The target is a NUDIX domain-containing protein from Eubacteriales: MKNNDVSINTVHGIFTYRAAALIINDDKLLVARHKNNPCYYAVGGAVKINETSEEAVVREVLEETGASMEIDRLVFVQERFFKYSGENHHEIVFFYFMKYRTDVNILENSYTDQGENETLHWLPISNLKQFNIVPDFLKYNLAGNLNDVKHIITKE

The starting design is a 91-residue minibinder: MKEKAISIASKLRDKHAADKDNPLMDYAVEKFDMIIEDLKAVKNDKDFDKLMRHASKAVDFGVEAGQEDFYDDMRALKEFLDDNYEKLVSQ

In silico complex, binder last:
Amino acid sequence: MKNNDVSINTVHGIFTYRAAALIINDDKLLVARHKNNPCYYAVGGAVKINETSEEAVVREVLEETGASMEIDRLVFVQERFFKYSGENHHEIVFFYFMKYRTDVNILENSYTDQGENETLHWLPISNLKQFNIVPDFLKYNLAGNLNDVKHIITKE
Amino acid sequence: MKEKAISIASKLRDKHAADKDNPLMDYAVEKFDMIIEDLKAVKNDKDFDKLMRHASKAVDFGVEAGQEDFYDDMRALKEFLDDNYEKLVSQ
Repeated sequence: MKNNDVSINTVHGIFTYRAAALIINDDKLLVARHKNNPCYYAVGGAVKINETSEEAVVREVLEETGASMEIDRLVFVQERFFKYSGENHHEIVFFYFMKYRTDVNILENSYTDQGENETLHWLPISNLKQFNIVPDFLKYNLAGNLNDVKHIITKE
Repeated sequence: MKEKAISIASKLRDKHAADKDNPLMDYAVEKFDMIIEDLKAVKNDKDFDKLMRHASKAVDFGVEAGQEDFYDDMRALKEFLDDNYEKLVSQ
């Protein structure tokens, strides 16, 4: 087996460890979307074995946007529990604010490393509730004081 | 091994292409086609990592889009590819 993502199958379910980037510029959040899917999602992916979540989020940002960004800070830790296709899923997701530099210039509707049908978009933080954003808690939790890490538990 | 992997991915592509009422039919077809093209090009670890990254992202999308048949099929294909890594990159 060559794949080293922290996504582990057990008789009790699947454990996955993820890191996600919260990239904000001019009060807009960077998200990705596939052309024919109404769902928007943060840049991110599975953490690899022997990789920190900080290393993972920097790697995912570079892979998906082409930009190197530094971490500002950890803002959310999500425990996510759901059953899908007959299997229990247990996920831990670390969400990091990233330091966005204006010289990076990630453009609206540019595409990710997944091909021309997956594109990047800047959504106004004041209007996130109007979009189908995954995870849903982001719609309600990016306003206000985010100096302390928030622990989010989602059972679906 | 490569021909077998392409055959498996092609059958899955055709299965999902036949599901005309599924709103994710176009996405499923696109992702299986991407895997097939990756398989045609795979020669080394870098190529295999690209292939596996595409498959892994598609599996994640299947969960978020709520498409169990696509999720099951792509995950099974991903496991098959990972189990046969050495044969897929060897000459």

The site on the target includes an acidic helical patch (E60, E63, E64), strand residues such as R18, H34, F82 and Y84, and several loops, including the N-terminus. The binder meets it mainly with helices 2, 3 and 4. All structures and effects here come from computation, and none has been confirmed by experiment.

Trial 1 combines V63→F, K78→H and D82→E in the binder, and predicted affinity is lower than for the starting design. F63 lies against target F82 and Y84 as the valine does, while H78 gives up only a faint contact with target N3. D82 hydrogen-bonds to the backbone of target K2 and N3, but the longer glutamate engages N4 instead, and binder D49 loses its salt bridge to K2. A disturbed grip on the N-terminus may be the cost, though no substitution is tested alone.

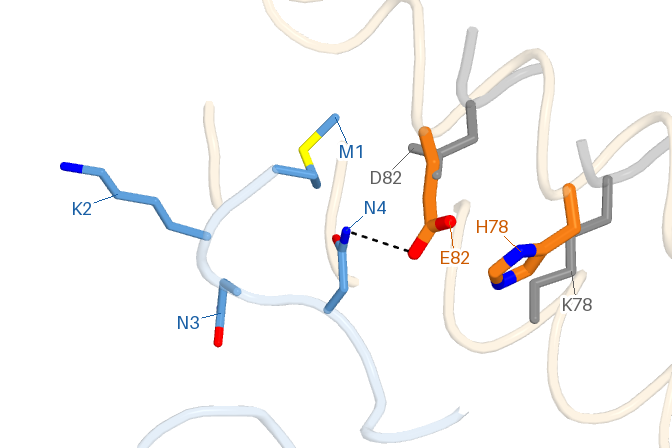
D82→E and K78→H near target M1, K2, N3 and N4, with old side chains in gray, new ones in orange and target residues in blue. The close-ups each come from a single predicted structure, whose polar contacts are dashed; only those that persist from model to model count as bonds in the text.

Trial 2 makes K31→S, K57→F and F61→M, which together are predicted to destabilize the complex severely, leaving no reliable pose. In the starting design, K57 on helix 3 forms salt bridges with target E60 and E64 and hydrogen-bonds to the G44 backbone. Phenylalanine can do neither, making it the likeliest culprit, although F61 against target N37 and K31 near Q114 also change.

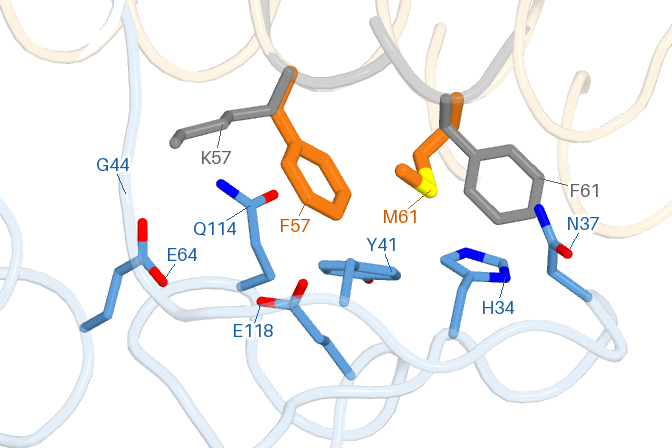
K57→F and F61→M with target H34, N37, G44, E64 and Q114.

With F61→W, Y71→L and D82→W in trial 3, predicted affinity is far lower and the binder's placement is uncertain. Y71 on helix 4 rests on target Y84 and S85 and hydrogen-bonds to H89, a bond leucine cannot make. The two tryptophans also add bulk at existing contacts, so there are several possible causes.

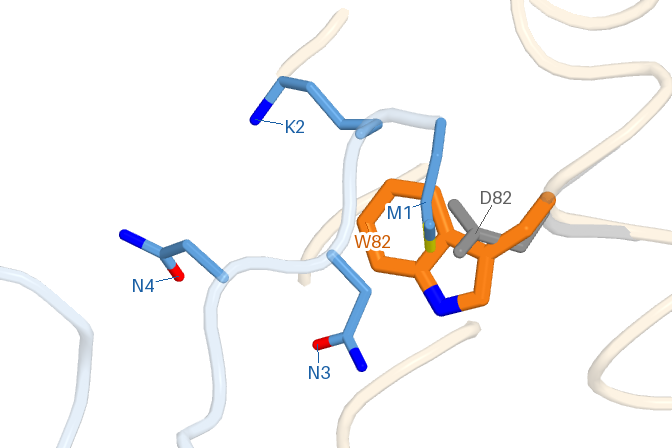
D82→W, overlaid on the earlier design's pose, beside target M1 to N4.

Trial 4 pairs E30→N with D82→N and is predicted to stabilize the complex, so both carry forward into the running best. On helix 2, N30 keeps the hydrogen bond to target N117 but releases H34. On helix 4, N82 keeps the bond to the N3 backbone while releasing M1 and K2. Binder K31 now bonds to target Q114, D45 bonds to the M1 backbone, and D49 switches from K2 to K48. Neutral amides may suit these uncharged partners because they hydrogen-bond without the cost of desolvating a charge, but the credit belongs to the pair.

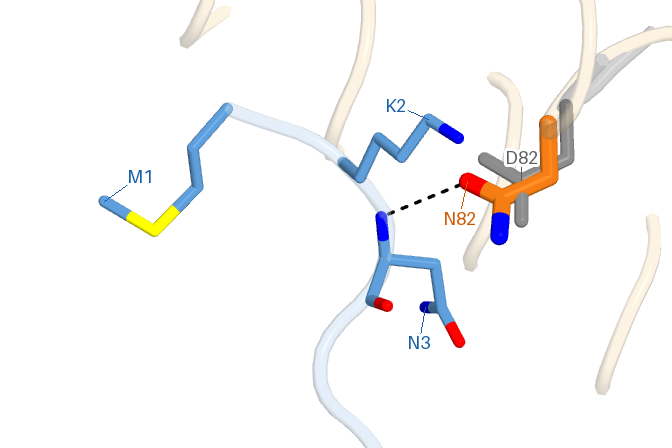
D82→N beside target M1, K2 and N3.

In trial 5, D26→Y, H54→R and V63→I give higher predicted affinity, and all three join the running best. Position 26 has no stable target contact before or after, and position 54 still only grazes target D113 and Q114. I63 keeps the packing against target F82 and Y84, where its extra carbon may fill space better. Nearby, binder Y27 picks up target K35 and N36, while other contacts lapse, including binder F61 with N37 and binder E64 with R80. The contacts do not single out a cause.

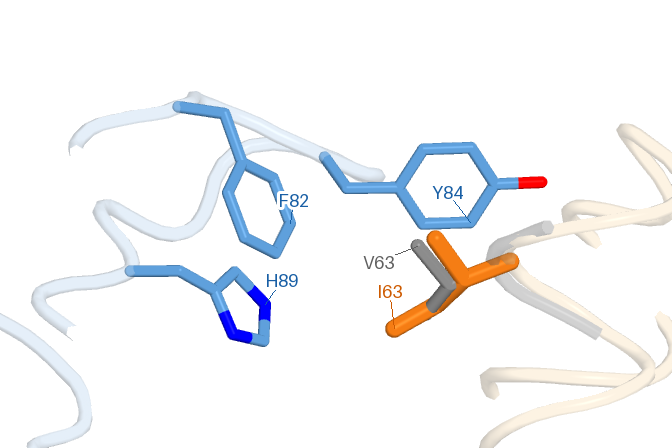
V63→I with target F82, Y84 and H89.

Trial 6 introduces Y71→P and N82→Y. Predicted affinity falls sharply, and no dependable pose emerges. In the running best, Y71 hydrogen-bonds to target E87 as well as H89. Proline removes that side chain and tends to break helices, while tyrosine at 82 may be too large to sit against target N3.

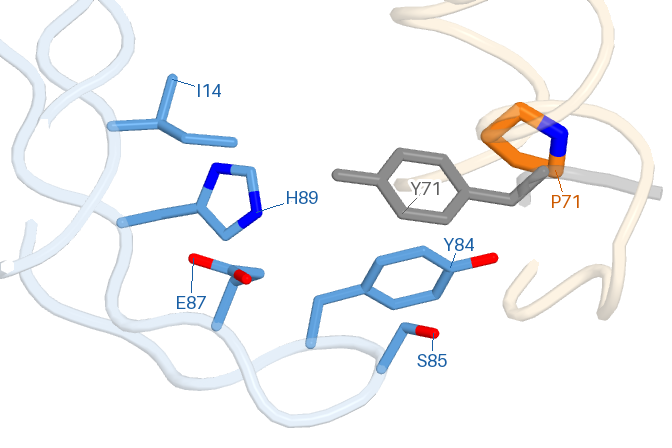
Y71→P with target I14, Y84, S85, E87 and H89.

Trial 7, with D45→H, F61→E and Y71→M, is predicted to be strongly destabilizing and has no well-defined binding mode. D45 bonds to the backbone of target M1, and F61 now rests on target H34, where glutamate would put a charge in place of a ring. Methionine at 71 has neither the ring nor the hydroxyl that tyrosine offers the region around target Y84. Any of these could matter.

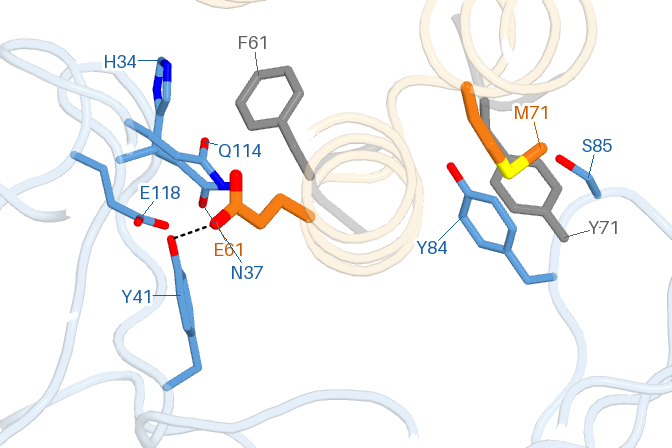
Y71→M and F61→E with target H34, N37, Y41, Y84 and S85.

For D49→Y and K57→I in trial 8, predicted affinity is again much lower, with the pose unresolved. D49 has no persistent target contact in the running best, so suspicion falls on K57. Like phenylalanine earlier, isoleucine would leave target E60 and E64 without the lysine's countercharge.

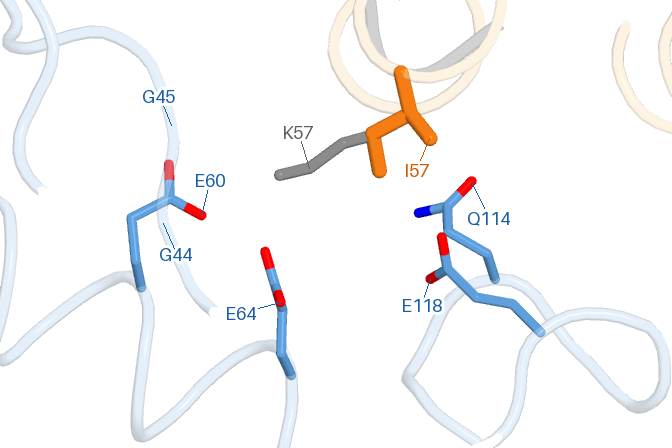
K57→I, overlaid on the earlier design's pose, with target G44, G45, E60, E64 and Q114.

Trial 9 brings together R53→Y, N82→H and Y85→M, and the predicted result is a large destabilization with no trustworthy pose. Despite lying near target R59, R53 on helix 3 forms salt bridges with target E60, E63, E64 and D113. Tyrosine cannot balance that cluster, which plausibly explains much of the loss. The other two substitutions alter residues that hold the target's N-terminus.

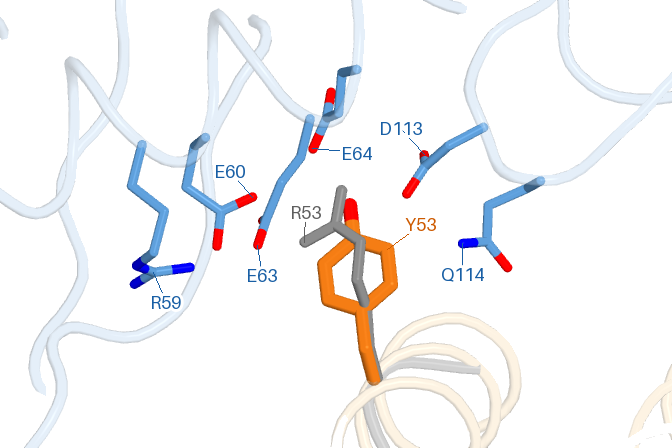
R53→Y, overlaid on the earlier design's pose, with target R59, E60, E63, E64 and D113.

Trial 10 makes the single substitution Y27→V, and predicted affinity is far higher, making this the new running best. The tyrosine on helix 2 touches target H34, K35, N36 and N117 and hydrogen-bonds to N36. Valine keeps all but the N36 interactions. In exchange, the backbone of binder P23 bonds to N36, and binder L24 settles against N37. The smaller side chain seems to let the start of the helix approach this loop, which would outweigh the tyrosine's own hydrogen bond.

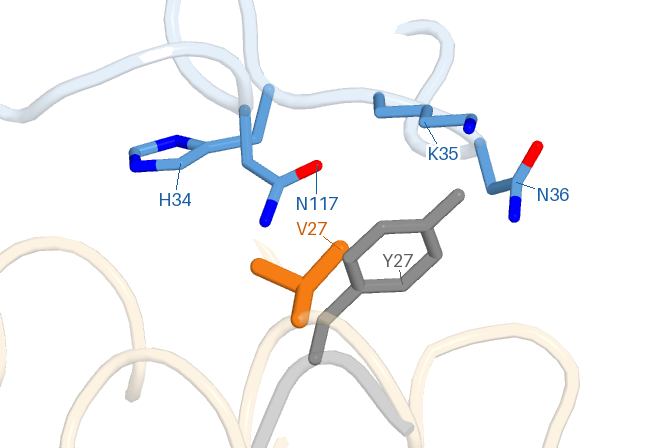
Y27→V with target H34, K35, N36 and N117.

Trial 11 tests F61→V, G66→P and D83→G, for which predicted affinity drops steeply and the docking becomes unreliable. Valine offers target H34 less surface than phenylalanine does. G66 and D83 only skim target Y84 and K2, respectively, but proline constrains the loop and glycine loosens helix 4, so the binder's own shape may suffer too.

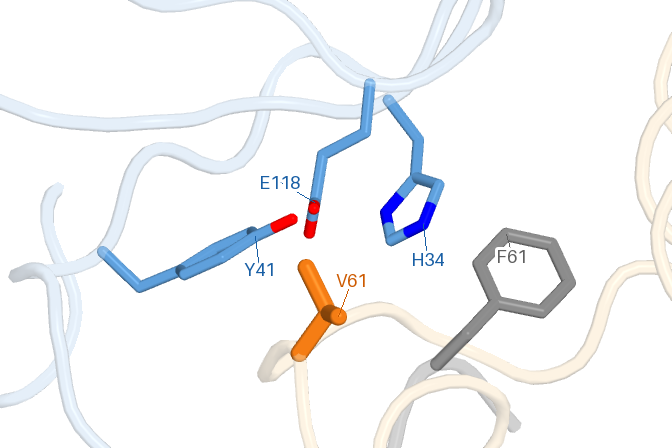
F61→V, overlaid on the earlier design's pose, with target H34, Y41 and E118.

In trial 12, G62→H alone is predicted to destabilize the complex greatly, and no credible pose remains. G62 on helix 3 hydrogen-bonds to target Y84 through its backbone. Histidine has the same backbone atoms, so the likely problem is room: its ring may block that close approach or disturb the binder's own packing.

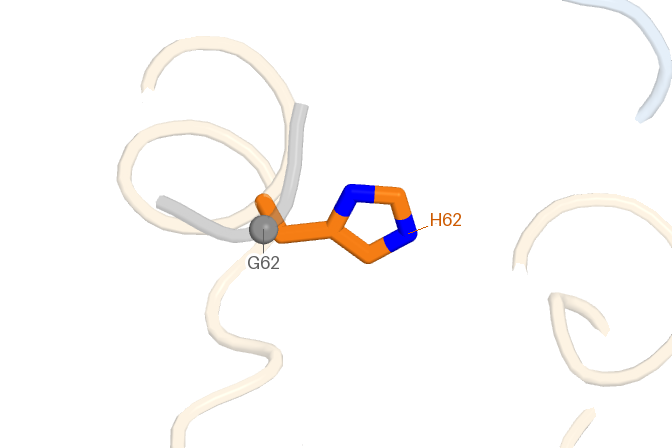
G62→H, with no target residue near enough to be drawn.

Trial 13 combines D45→L and G66→V, with much lower predicted affinity. Leucine loses the aspartate's hydrogen bond to the backbone of target M1, and binder D49 loses the salt bridge to K48 that it makes in the running best. V66 brushes target Y84 just as glycine does. The lost polar contacts may contribute, as may strain from valine in the loop.

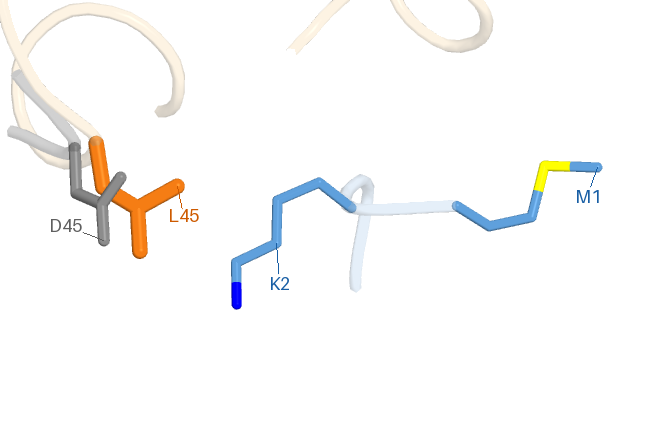
D45→L beside target M1 and K2.

Y85→M by itself, in trial 14, lowers predicted affinity. At the end of helix 4, methionine still lies against target M1 and K2 but loses the tyrosine's hydrogen bond to the M1 backbone, suggesting that the hydroxyl matters. The drop is milder than in trial 9, so the other substitutions there probably add to the damage.

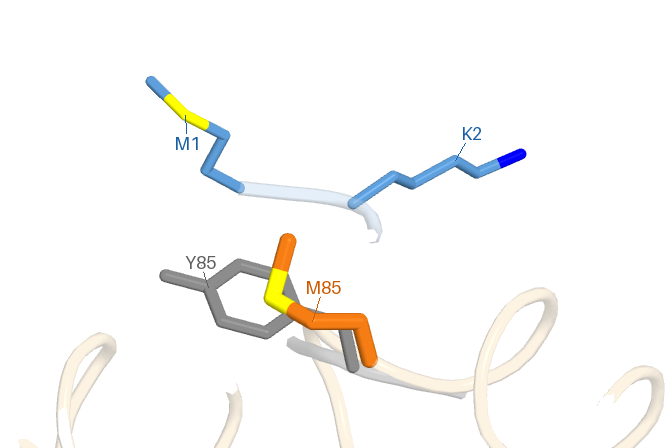
Y85→M beside target M1 and K2.

Trial 15 makes L24→I, F61→I and E79→M, and the complex is predicted to be far less stable. L24 sits against target N36 and N37, whereas I24 hardly reaches N36. The bond from binder P23 to N36 disappears, as do the contacts of V27 with K35 and N117, undoing much of the fit seen in trial 10. I61 still touches target H34. M79 loses the hydrogen bond to target N9, which binder R75 takes up. The loosening of helix 2 is a plausible cause.

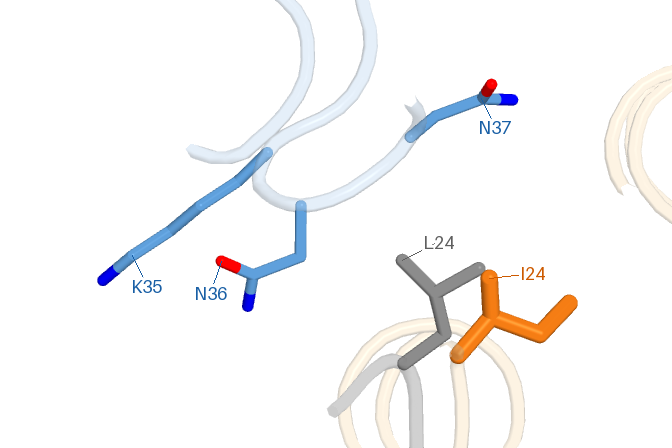
L24→I with target K35, N36 and N37.

Trial 16, E79→H, leaves predicted affinity essentially unchanged, and the running best stays. Histidine on helix 4 keeps only a glancing contact with target N9, and binder R75 again supplies a hydrogen bond in the glutamate's place. That bond from E79 therefore looks replaceable, and its loss is unlikely to explain trial 15.

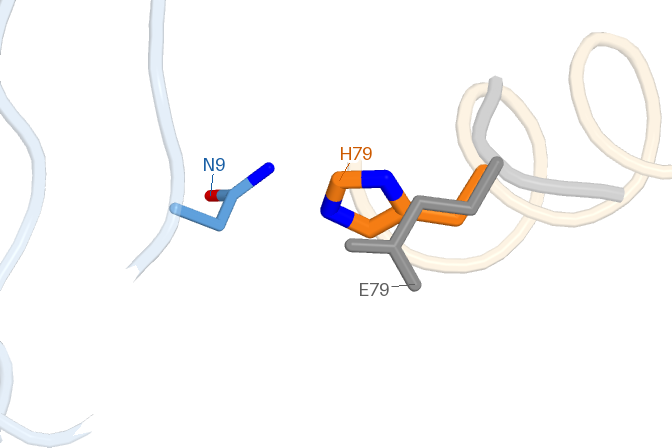
E79→H beside target N9.

The best design overall comes from trial 10 and carries D26→Y, Y27→V, E30→N, H54→R, V63→I and D82→N. Its predicted affinity is far higher than at the start, and its interface is modelled with confidence.

Its sequence is: MKEKAISIASKLRDKHAADKDNPLMYVAVNKFDMIIEDLKAVKNDKDFDKLMRRASKAVDFGIEAGQEDFYDDMRALKEFLNDNYEKLVSQ

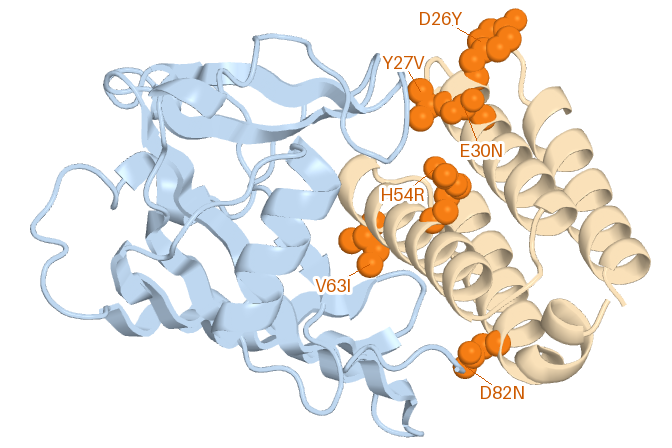
The whole final complex, with the target in pale blue, the binder in pale orange and side chains that differ from the start as orange spheres.

For this target, the predictions favor long, positive side chains at binder positions 53 and 57, facing the acidic patch around target E60 and E64. Around target F82, Y84 and H89, they favor glycine at 62, an aliphatic residue such as isoleucine at 63, and tyrosine at 71. Target H34 to N37 is best met by a compact valine at 27, with L24 and F61 retained. Asparagines at 30 and 82 are favored as a pair, and the target's N-terminus appears to want hydrogen-bonding partners at 45, 82 and 85. Position 79 tolerates histidine.

The predictions argue against uncharged replacements at 53 or 57, bulk at 62 or 82, proline at 66 or 71, and loss of the tyrosine at 71 or 85. The evidence is most direct for positions 27, 62, 79 and 85, where substitutions are tested alone; the rest is inferred from combinations.